Side-chain recognition between a minibinder and a bacterial thioesterase

A binding site made largely of loops poses a particular chemical problem. Its nonpolar side chains lie among long, flexible charged ones, and its exposed backbone groups need new hydrogen-bond partners once water is displaced. The target here, a predicted bacterial thioesterase, presents such a site to an 81-residue minibinder. Every structure and effect described comes from a computed model of the interface, not from measurement.

Target sequence: MRKGMKPYFHVVQYYETDGMRIVHHSNYIRWFEEARVDYLNQAGMPYDRLEELGIMFPVLDVQCSYKAAVPYGVTVKIEMSVEWFDGLKFGVRYVITSEDGAVVHATGSTSHCFLNRELRPIRVKRKYPEIYRRFTEHAEELRGAAARADRLDR

Starting binder: GKRRERLRVVASARGADGLLYTFVLLYEFTDDDPDEDGVYVATNVRLIISDGVTATVRDAPYEELSEEEKALVVEAARLNQ

Here is the predicted structure of the unmutated complex.
């Protein structure tokens, strides 16, 4: 765990499973969002604070690759990393594993942009330099973690 | 090198009329307008309005949207975070 960022852990709920007690794959995308919310909370940029500034970052794309089914009764670990950030858009990578990391259940990605209340894209570097700095610092930190995860998945 | 950037945002919300509104916002930028004030807001907004059985589609410039529709687009974008 690098510099105070912790992975997100999700306890699988009964309502997330089908009649065979296997997690329906749509829930992985919801878990991505939970990890994102958790990341922003840890980074000191909770959604409420961003909303007060009039900053939104809608999802542009979602990808999910399914590796191994998740059964009911387990806790999964979701690690996310900001793969890139150009000040207008950013991309996030996700890895869902068993709690101990021994089984890879899914990988995925999302991309986002920054919009203001008038639905105009925000060039965050100019308008919100402190947010830009925090995002850039966290992107570099999490990119290192993602690179290590990719090597382990080989 | 510098070039025009394109951004597509899709977001949905339920309107007060009970219908599902889906907004498709298309943005184009030039390298000459790097800050927020110089960025073109979507030149085309596609509204897809559905009762769950059928849908209508309307294309309009963003500035031609009603204040109610603009508020709904903002709500839709907020919900799609």
């Amino acid at each position: 765990m690098r510099k105070g960022m912790k992975p997100y852990f999700h306890v699988v709920q009964y309502y997330e499973t089908d009649g065979m007690r296997i997690v329906h794959h749509s829930n992985y995308i919801r878990w991505f969002e939970e990890a994102r919310v958790d990341y922003l909370n840890q980074a000191g940029m909770p959604y409420d604070r961003l909303e007060e500034l009039g900053i939104m970052f809608p999802v542009l794309d979602v990808q999910c690759s399914y590796k191994a089914a998740v059964p009911y009764g387990v806790t999964v670990k979701i690690e996310m990393s900001v793969e890139w950030f150009d000040g207008l858009k950013f991309g996030v990578r996700y890895v869902i594993t068993s709690e101990d990391g021994a089984v890879v259940h899914a990988t995925g990605s999302t991309s986002h942009c920054f919009l203001n209340r008038e639905l105009r894209p925000i060039r965050v570097k100019r308008k919100y330099p402190e947010i830009y700095r925090r995002f850039t610092e966290h992107a570099e930190e999490l990119r290192g973690a993602a690179a290590r995860a990719d090597r382990l998945d080989r | 090198g510098k070039r025009r950037e394109r951004l597509r945002v899709v977001a949905s919300a339920r309107g007060a009329d009970g219908l599902l509104y889906t907004f498709v916002l298309l943005y184009e930028f030039t390298d000459d307008d790097p800050d927020e004030d110089g960025v073109y807001v979507a030149t085309n907004v596609r509204l897809i309005i559905s009762d769950g059985v059928t849908a209508t589609v309307r294309d309009a410039p963003y500035e031609e949207l009603s204040e109610e529709e603009k508020a709904l687009v903002v709500e839709a974008a907020r919900l799609n975070q």

At the outset, the binder's strands lie against target residues including P58, L88, L115, L119 and P121. Its helix covers target M56 and L119 and ends in hydrogen bonds to target V59. Each step alters the current lead, the best design so far.

The first step is T43P, at a binder loop threonine with no steady target contact. In this variant, the binder's predicted hold on the target is stronger, and the change is kept. The proline rests against target L119. Nearby, binder D31 and D35 gain salt bridges to target R123 and R120, respectively, and binder G38 pairs its backbone with that of target R123. Proline restricts backbone rotation, so it may organize the whole loop.

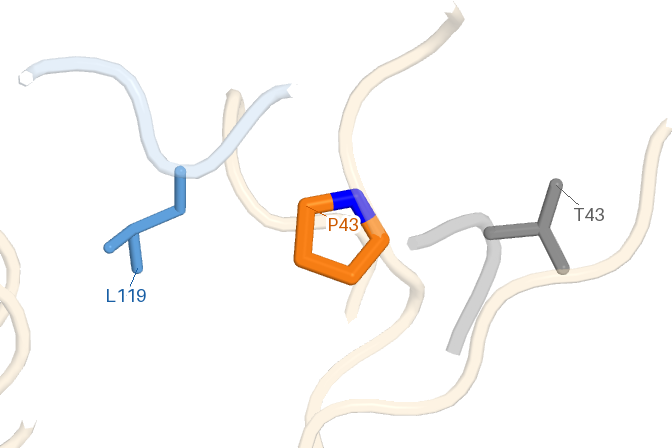
T43P beside target L119, with the old binder laid onto the new pose, the old side chain gray, the new one orange and the target blue. Only one of the repeated predictions is pictured each time, with dashes for its possible hydrogen bonds; only those that persist from model to model count as bonds in the text.

Y27H alters a strand tyrosine that lies against target L119 and P121 and hydrogen-bonds to the L119 backbone. After Y27H, the predicted affinity is lower, so tyrosine stays. The complex cannot be modelled with confidence, leaving the new contacts unknown. A smaller, more polar ring plausibly covers this nonpolar patch less well.

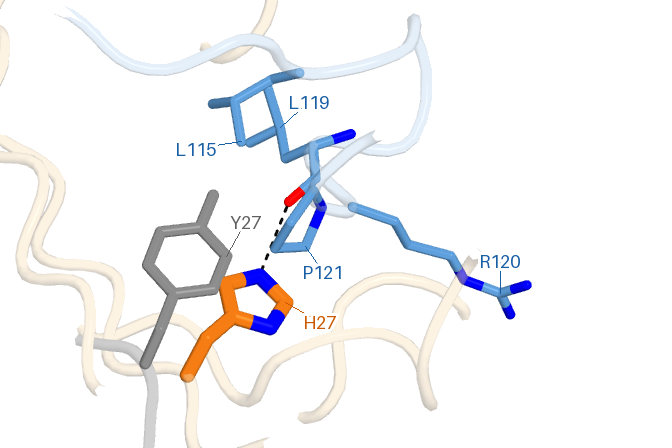
Y27H with target L115, L119, R120 and P121.

D37N removes the charge from a loop aspartate that only grazes target R126 and K127. The computed verdict is inconsequential, and the current lead stands. Asparagine is just as peripheral. Binder L7 and Y40 gain packing while the salt bridges of binder D31 and D35 disappear, suggesting that those bridges are replaceable.

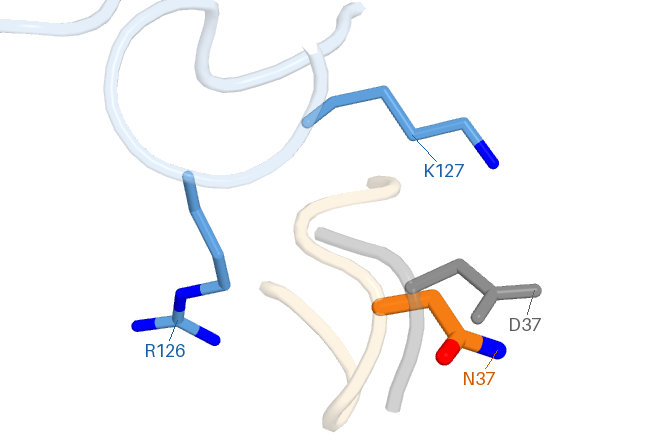
D37N near target R126 and K127.

Q81I changes the binder's terminal glutamine, which nestles against target Y47, M56 and F57 and hydrogen-bonds to the F57 backbone. The resulting binder is predicted to be about as tight as the current lead and is set aside. Isoleucine touches target E33 and Y47, and a hydrogen bond from its backbone to target R36 persists. New packing between binder N80 and target P58 may help offset the lost contacts.

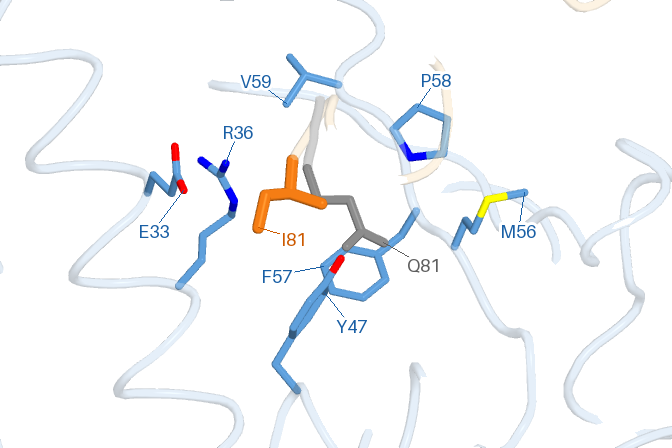
Q81I among target E33, R36, Y47, M56 and F57.

L25M replaces a strand leucine that leans on target L119. In this variant, the modelled hold is essentially unchanged, and leucine remains. Methionine reaches the same partner, so either nonpolar chain appears adequate.

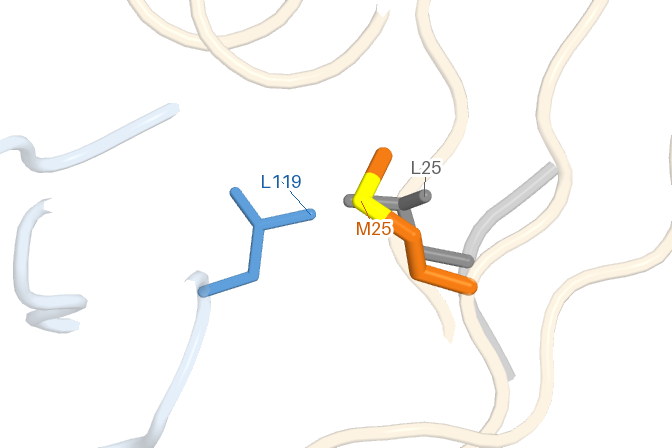
L25M beside target L119.

The next step combines R8M and D37E. Binder R8, on a strand, scarcely reaches target L60, while binder D37 skims target R126 and K127. After both changes, the predicted affinity is higher, and both enter the current lead. M8 remains marginal, but E37 forms a salt bridge with target K127, and binder V39 and A42 settle against target I122 and R120. Glutamate's longer reach may help, although this step cannot assign the gain to either change.

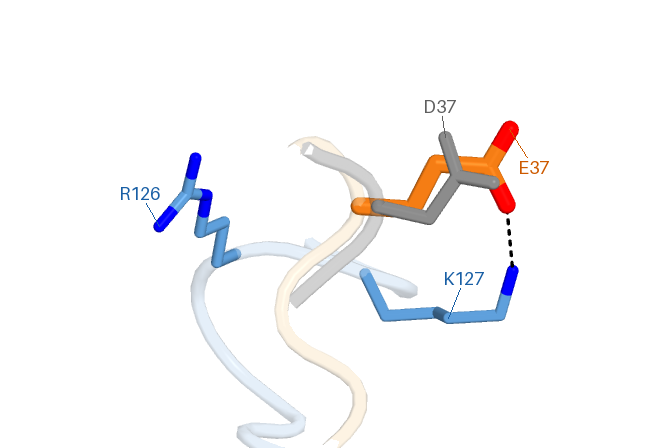
D37E with target R126 and K127.

V73A shortens a helix valine in contact with target L119. The change is computed to be beneficial and is carried forward. Alanine hardly reaches that leucine, and binder V39 loses contact with target I122, so the contacts do not explain the gain. Alanine's greater preference for helices is one possible cause.

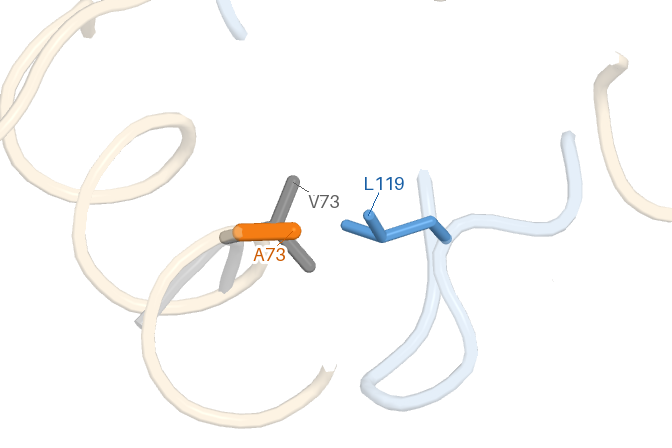
V73A near target L119.

Y40L replaces a loop tyrosine that covers target L88 and P121, hydrogen-bonds to target R123, and bonds through its backbone to target R120 and P121. The resulting binder is expected to be about as tight as the current lead, which keeps tyrosine. Leucine preserves the packing and backbone bonds without the R123 bond, suggesting that nonpolar bulk suffices here.

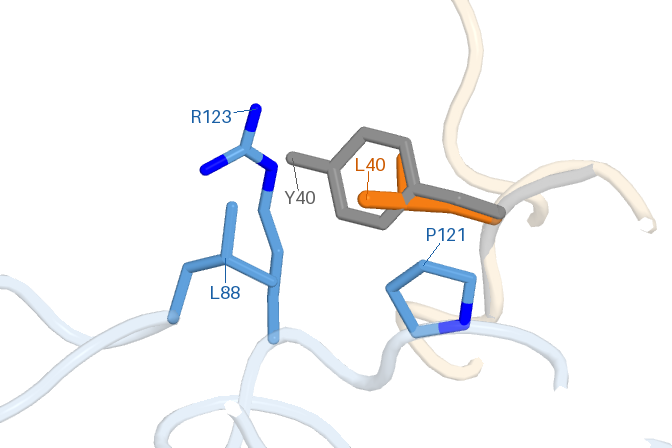
Y40L with target L88, P121 and R123.

N80G removes the side chain from a helix residue whose backbone pairs with that of target V59. In this variant, the predicted hold is far weaker, and the change is dropped. That hydrogen bond survives, yet binder D35, E37 and G38 lose their links to target R120, K127 and R123. Glycine may loosen the helix end and disturb how the whole binder sits.

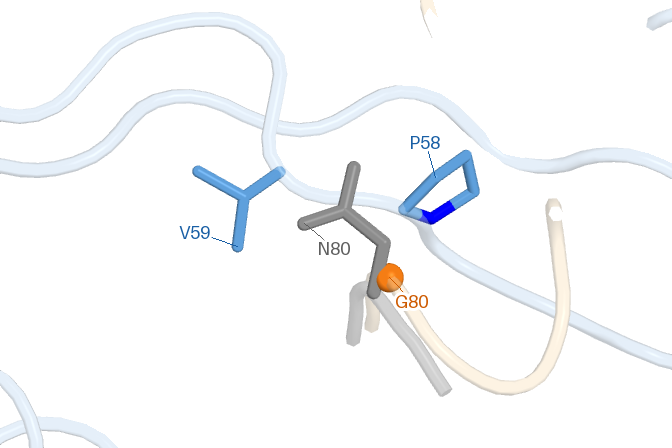
N80G beside target P58 and V59.

P34Q and G38Q come together in the binder's loop, where P34 brushes target R126 and G38 shares a backbone hydrogen bond with target R123. After these changes, the computed affinity is lower, and neither is kept. Q34 has no steady partner, Q38 loses the hydrogen bond, and the salt bridges of binder D35 and E37 vanish. The loop's shape may depend on proline's rigidity, glycine's unusual backbone angles, or both.

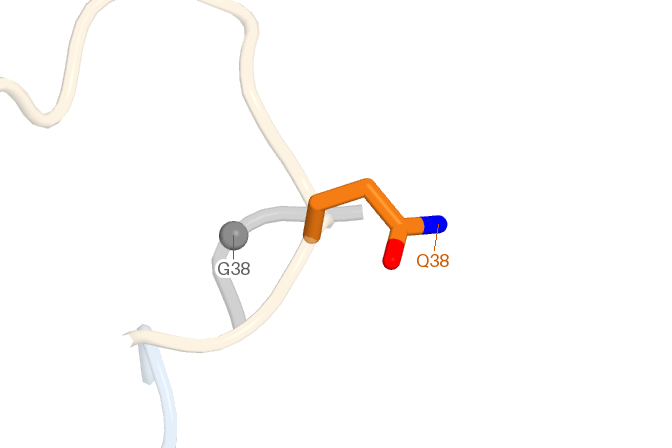
G38Q, with the old binder laid onto the new pose and no target residue close enough to be drawn.

V74R puts a charge in place of a helix valine touching target M56 and L119. The predicted effect is negligible, so valine stays. Arginine lies along target R117 and L119, and its hydrocarbon stem probably stands in for valine against the leucine.

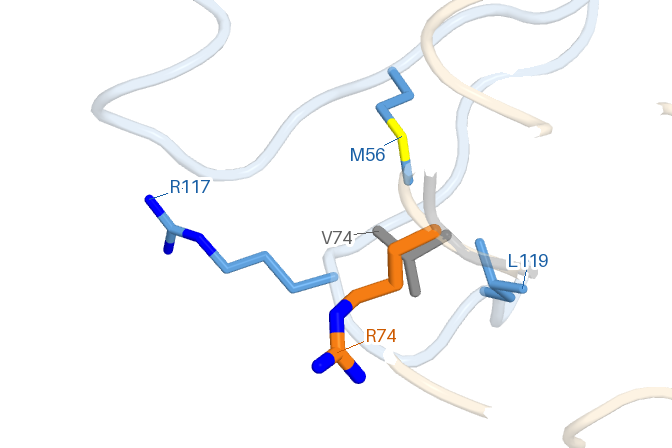
V74R with target M56, R117 and L119.

D35E lengthens a loop aspartate that forms a salt bridge with target R120 and bonds through its backbone to target R126. The resulting binder is modelled as about equal in affinity to the current lead and is not adopted. Glutamate keeps the bridge but loses the backbone bond, which apparently matters little.

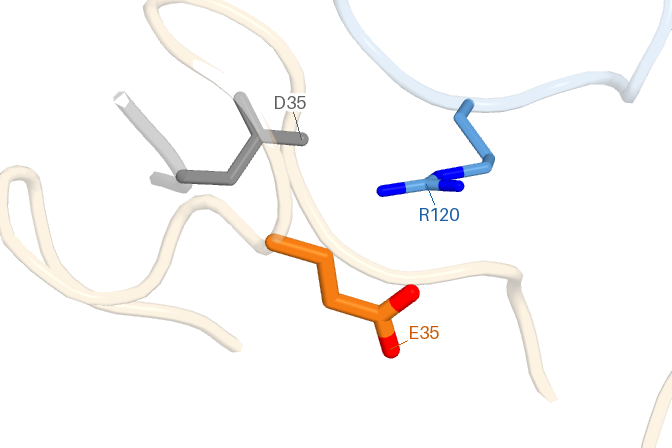
D35E beside target R120.

V74M returns to the valine that rests on target M56 and L119. In this variant, the computed hold is far weaker, and the current lead stands. Methionine touches target M56 and R117 but leaves L119, while binder G38 and Y40 lose backbone hydrogen bonds to target R123 and R120. Size alone is an unlikely cause, since arginine is tolerated. The lost L119 contact and the disturbed loop are more plausible.

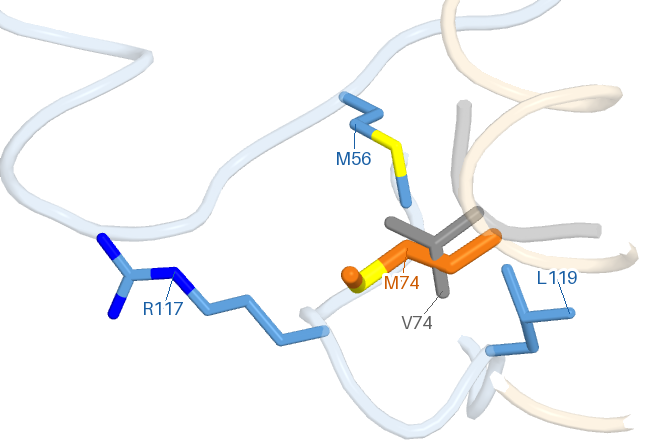
V74M with target M56, R117 and L119.

Q81R replaces the terminal glutamine, which here contacts target Y47 and M56 and hydrogen-bonds with target R36 and F57. After Q81R, the expected affinity is about the same, and glutamine is retained. Arginine keeps the Y47 contact and forms a salt bridge with target E33, seemingly an even exchange of polar interactions.

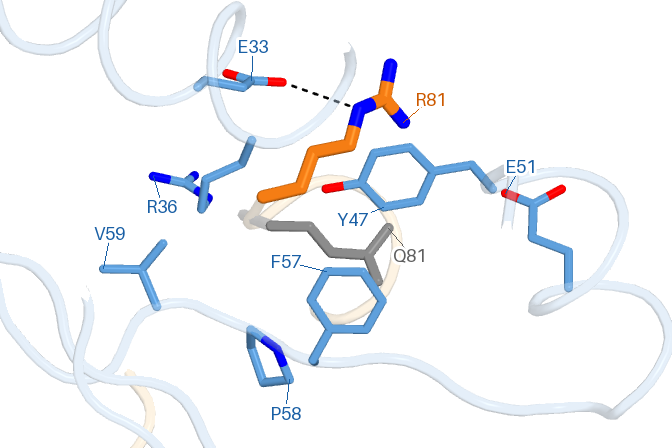
Q81R among target E33, R36, Y47, E51 and F57.

V41P alters a loop valine at the fringe of target R120 and P121. The computed verdict is beneficial, and proline joins the current lead. It too makes little contact. Binder L7 and V39 gain packing on target L60 and I122, while the D35 salt bridge and some other loop contacts are lost. The likely benefit is a stiffer backbone next to binder Y40, though the contacts alone do not establish this.

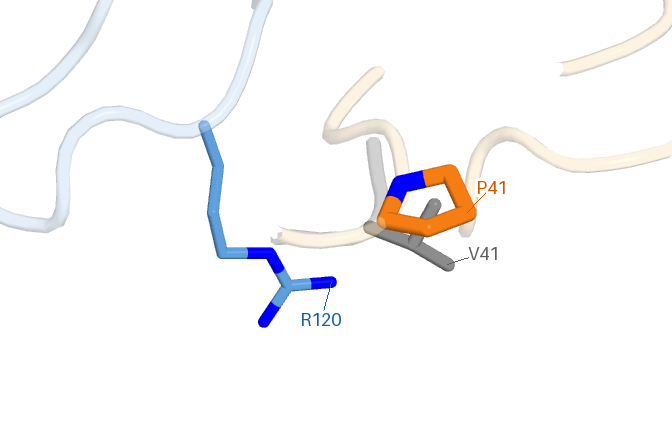
V41P near target R120.

Y27F removes the hydroxyl from the tyrosine that now covers target L115 and P121 and bonds to the backbone of target L119. The resulting binder is predicted to be about as tight as the current lead, so tyrosine remains. Phenylalanine retains the packing without the hydrogen bond. Together with the histidine result, this points to the nonpolar ring as the useful feature.

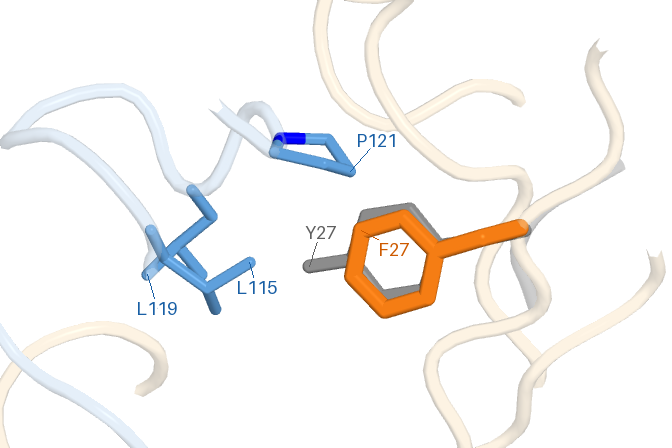
Y27F with target L115, L119 and P121.

E36D and V74R are applied together. Binder E36 bonds through its backbone to target R126, and binder V74 touches target L119. In the double variant, the modelled hold is essentially unchanged, and neither change is kept. Both contacts persist, as seems reasonable for a bond that needs no side chain and a contact that arginine's stem can supply.

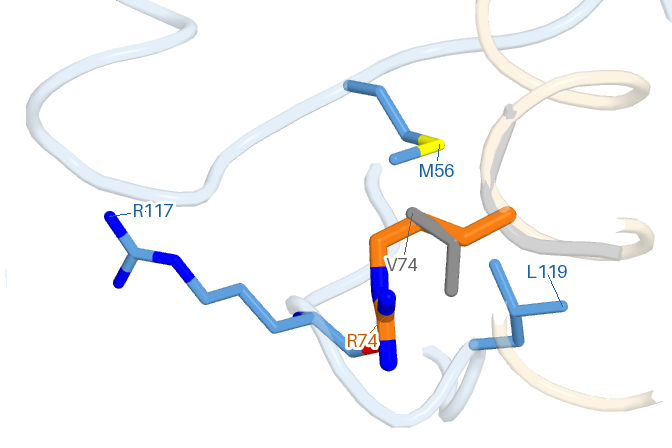
V74R in the double variant, with target M56, R117 and L119.

E37D shortens the glutamate that forms a salt bridge with target K127. After E37D, the predicted affinity is about the same, and glutamate stays. Aspartate touches the lysine without forming the bridge. That ion pair therefore looks dispensable in this setting, which cautions against crediting it for the earlier gain from R8M and D37E.

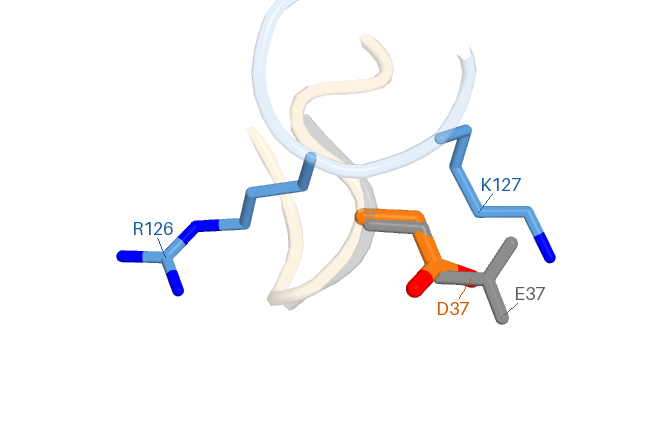
E37D beside target K127.

Y40F is paired with N80Q. Binder Y40 lies against target L88, P121 and R123 and hydrogen-bonds to that arginine, while binder N80 pairs with the backbone of target V59. The combination is computed to be inconsequential and is not adopted. Phenylalanine keeps the packing and backbone bonds but lacks the hydroxyl bond. Glutamine keeps the V59 bond and adds contact with target P58. Unlike glycine, it presumably supports the helix.

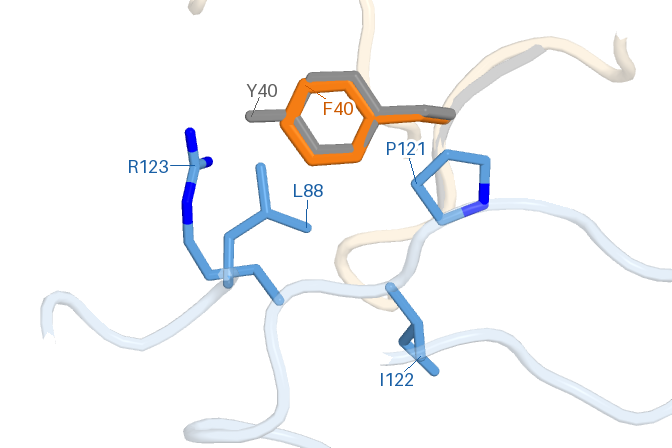
Y40F with target L88, P121, I122 and R123.

The best design overall carries R8M, D37E, V41P, T43P and V73A. Its predicted binding is far better than that of the starting binder, and its interface is modelled with confidence.

Final binder: GKRRERLMVVASARGADGLLYTFVLLYEFTDDDPDEEGVYPAPNVRLIISDGVTATVRDAPYEELSEEEKALAVEAARLNQ

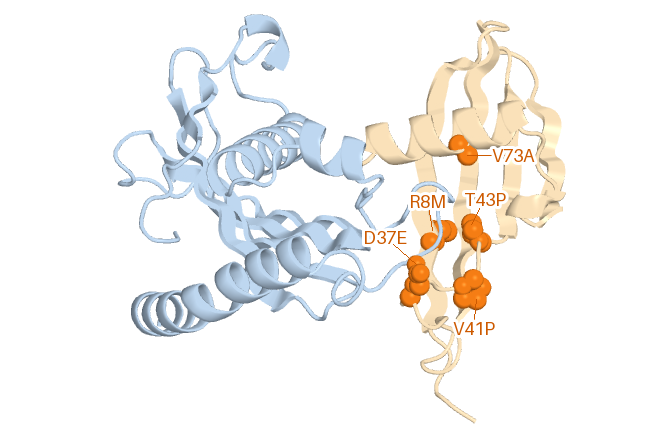
The whole final complex, with the target pale blue, the binder pale orange and side chains that differ from the start as orange spheres.

The predictions favor a binder that covers target L88, L115, L119 and P121 with nonpolar surface. Binder position 27 suits tyrosine or phenylalanine, position 40 a bulky hydrophobic group, and position 25 leucine or methionine. Neither tyrosine hydroxyl appears necessary. Position 74 accepts valine or arginine, both of which stay in contact with target L119.

They also favor a well-supported backbone, with binder G38 and Y40 hydrogen-bonded along the target loop from R120 to R123, and binder N80 bonded to target V59. Prolines at binder positions 41 and 43 and alanine at 73 each improve predicted binding, probably through shape more than contact. Individual salt bridges around the loop seem to matter less, and terminal position 81 accepts varied chemistry. The changes to avoid, on these predictions, are histidine at 27, paired glutamines at 34 and 38, and above all methionine at 74 and glycine at 80.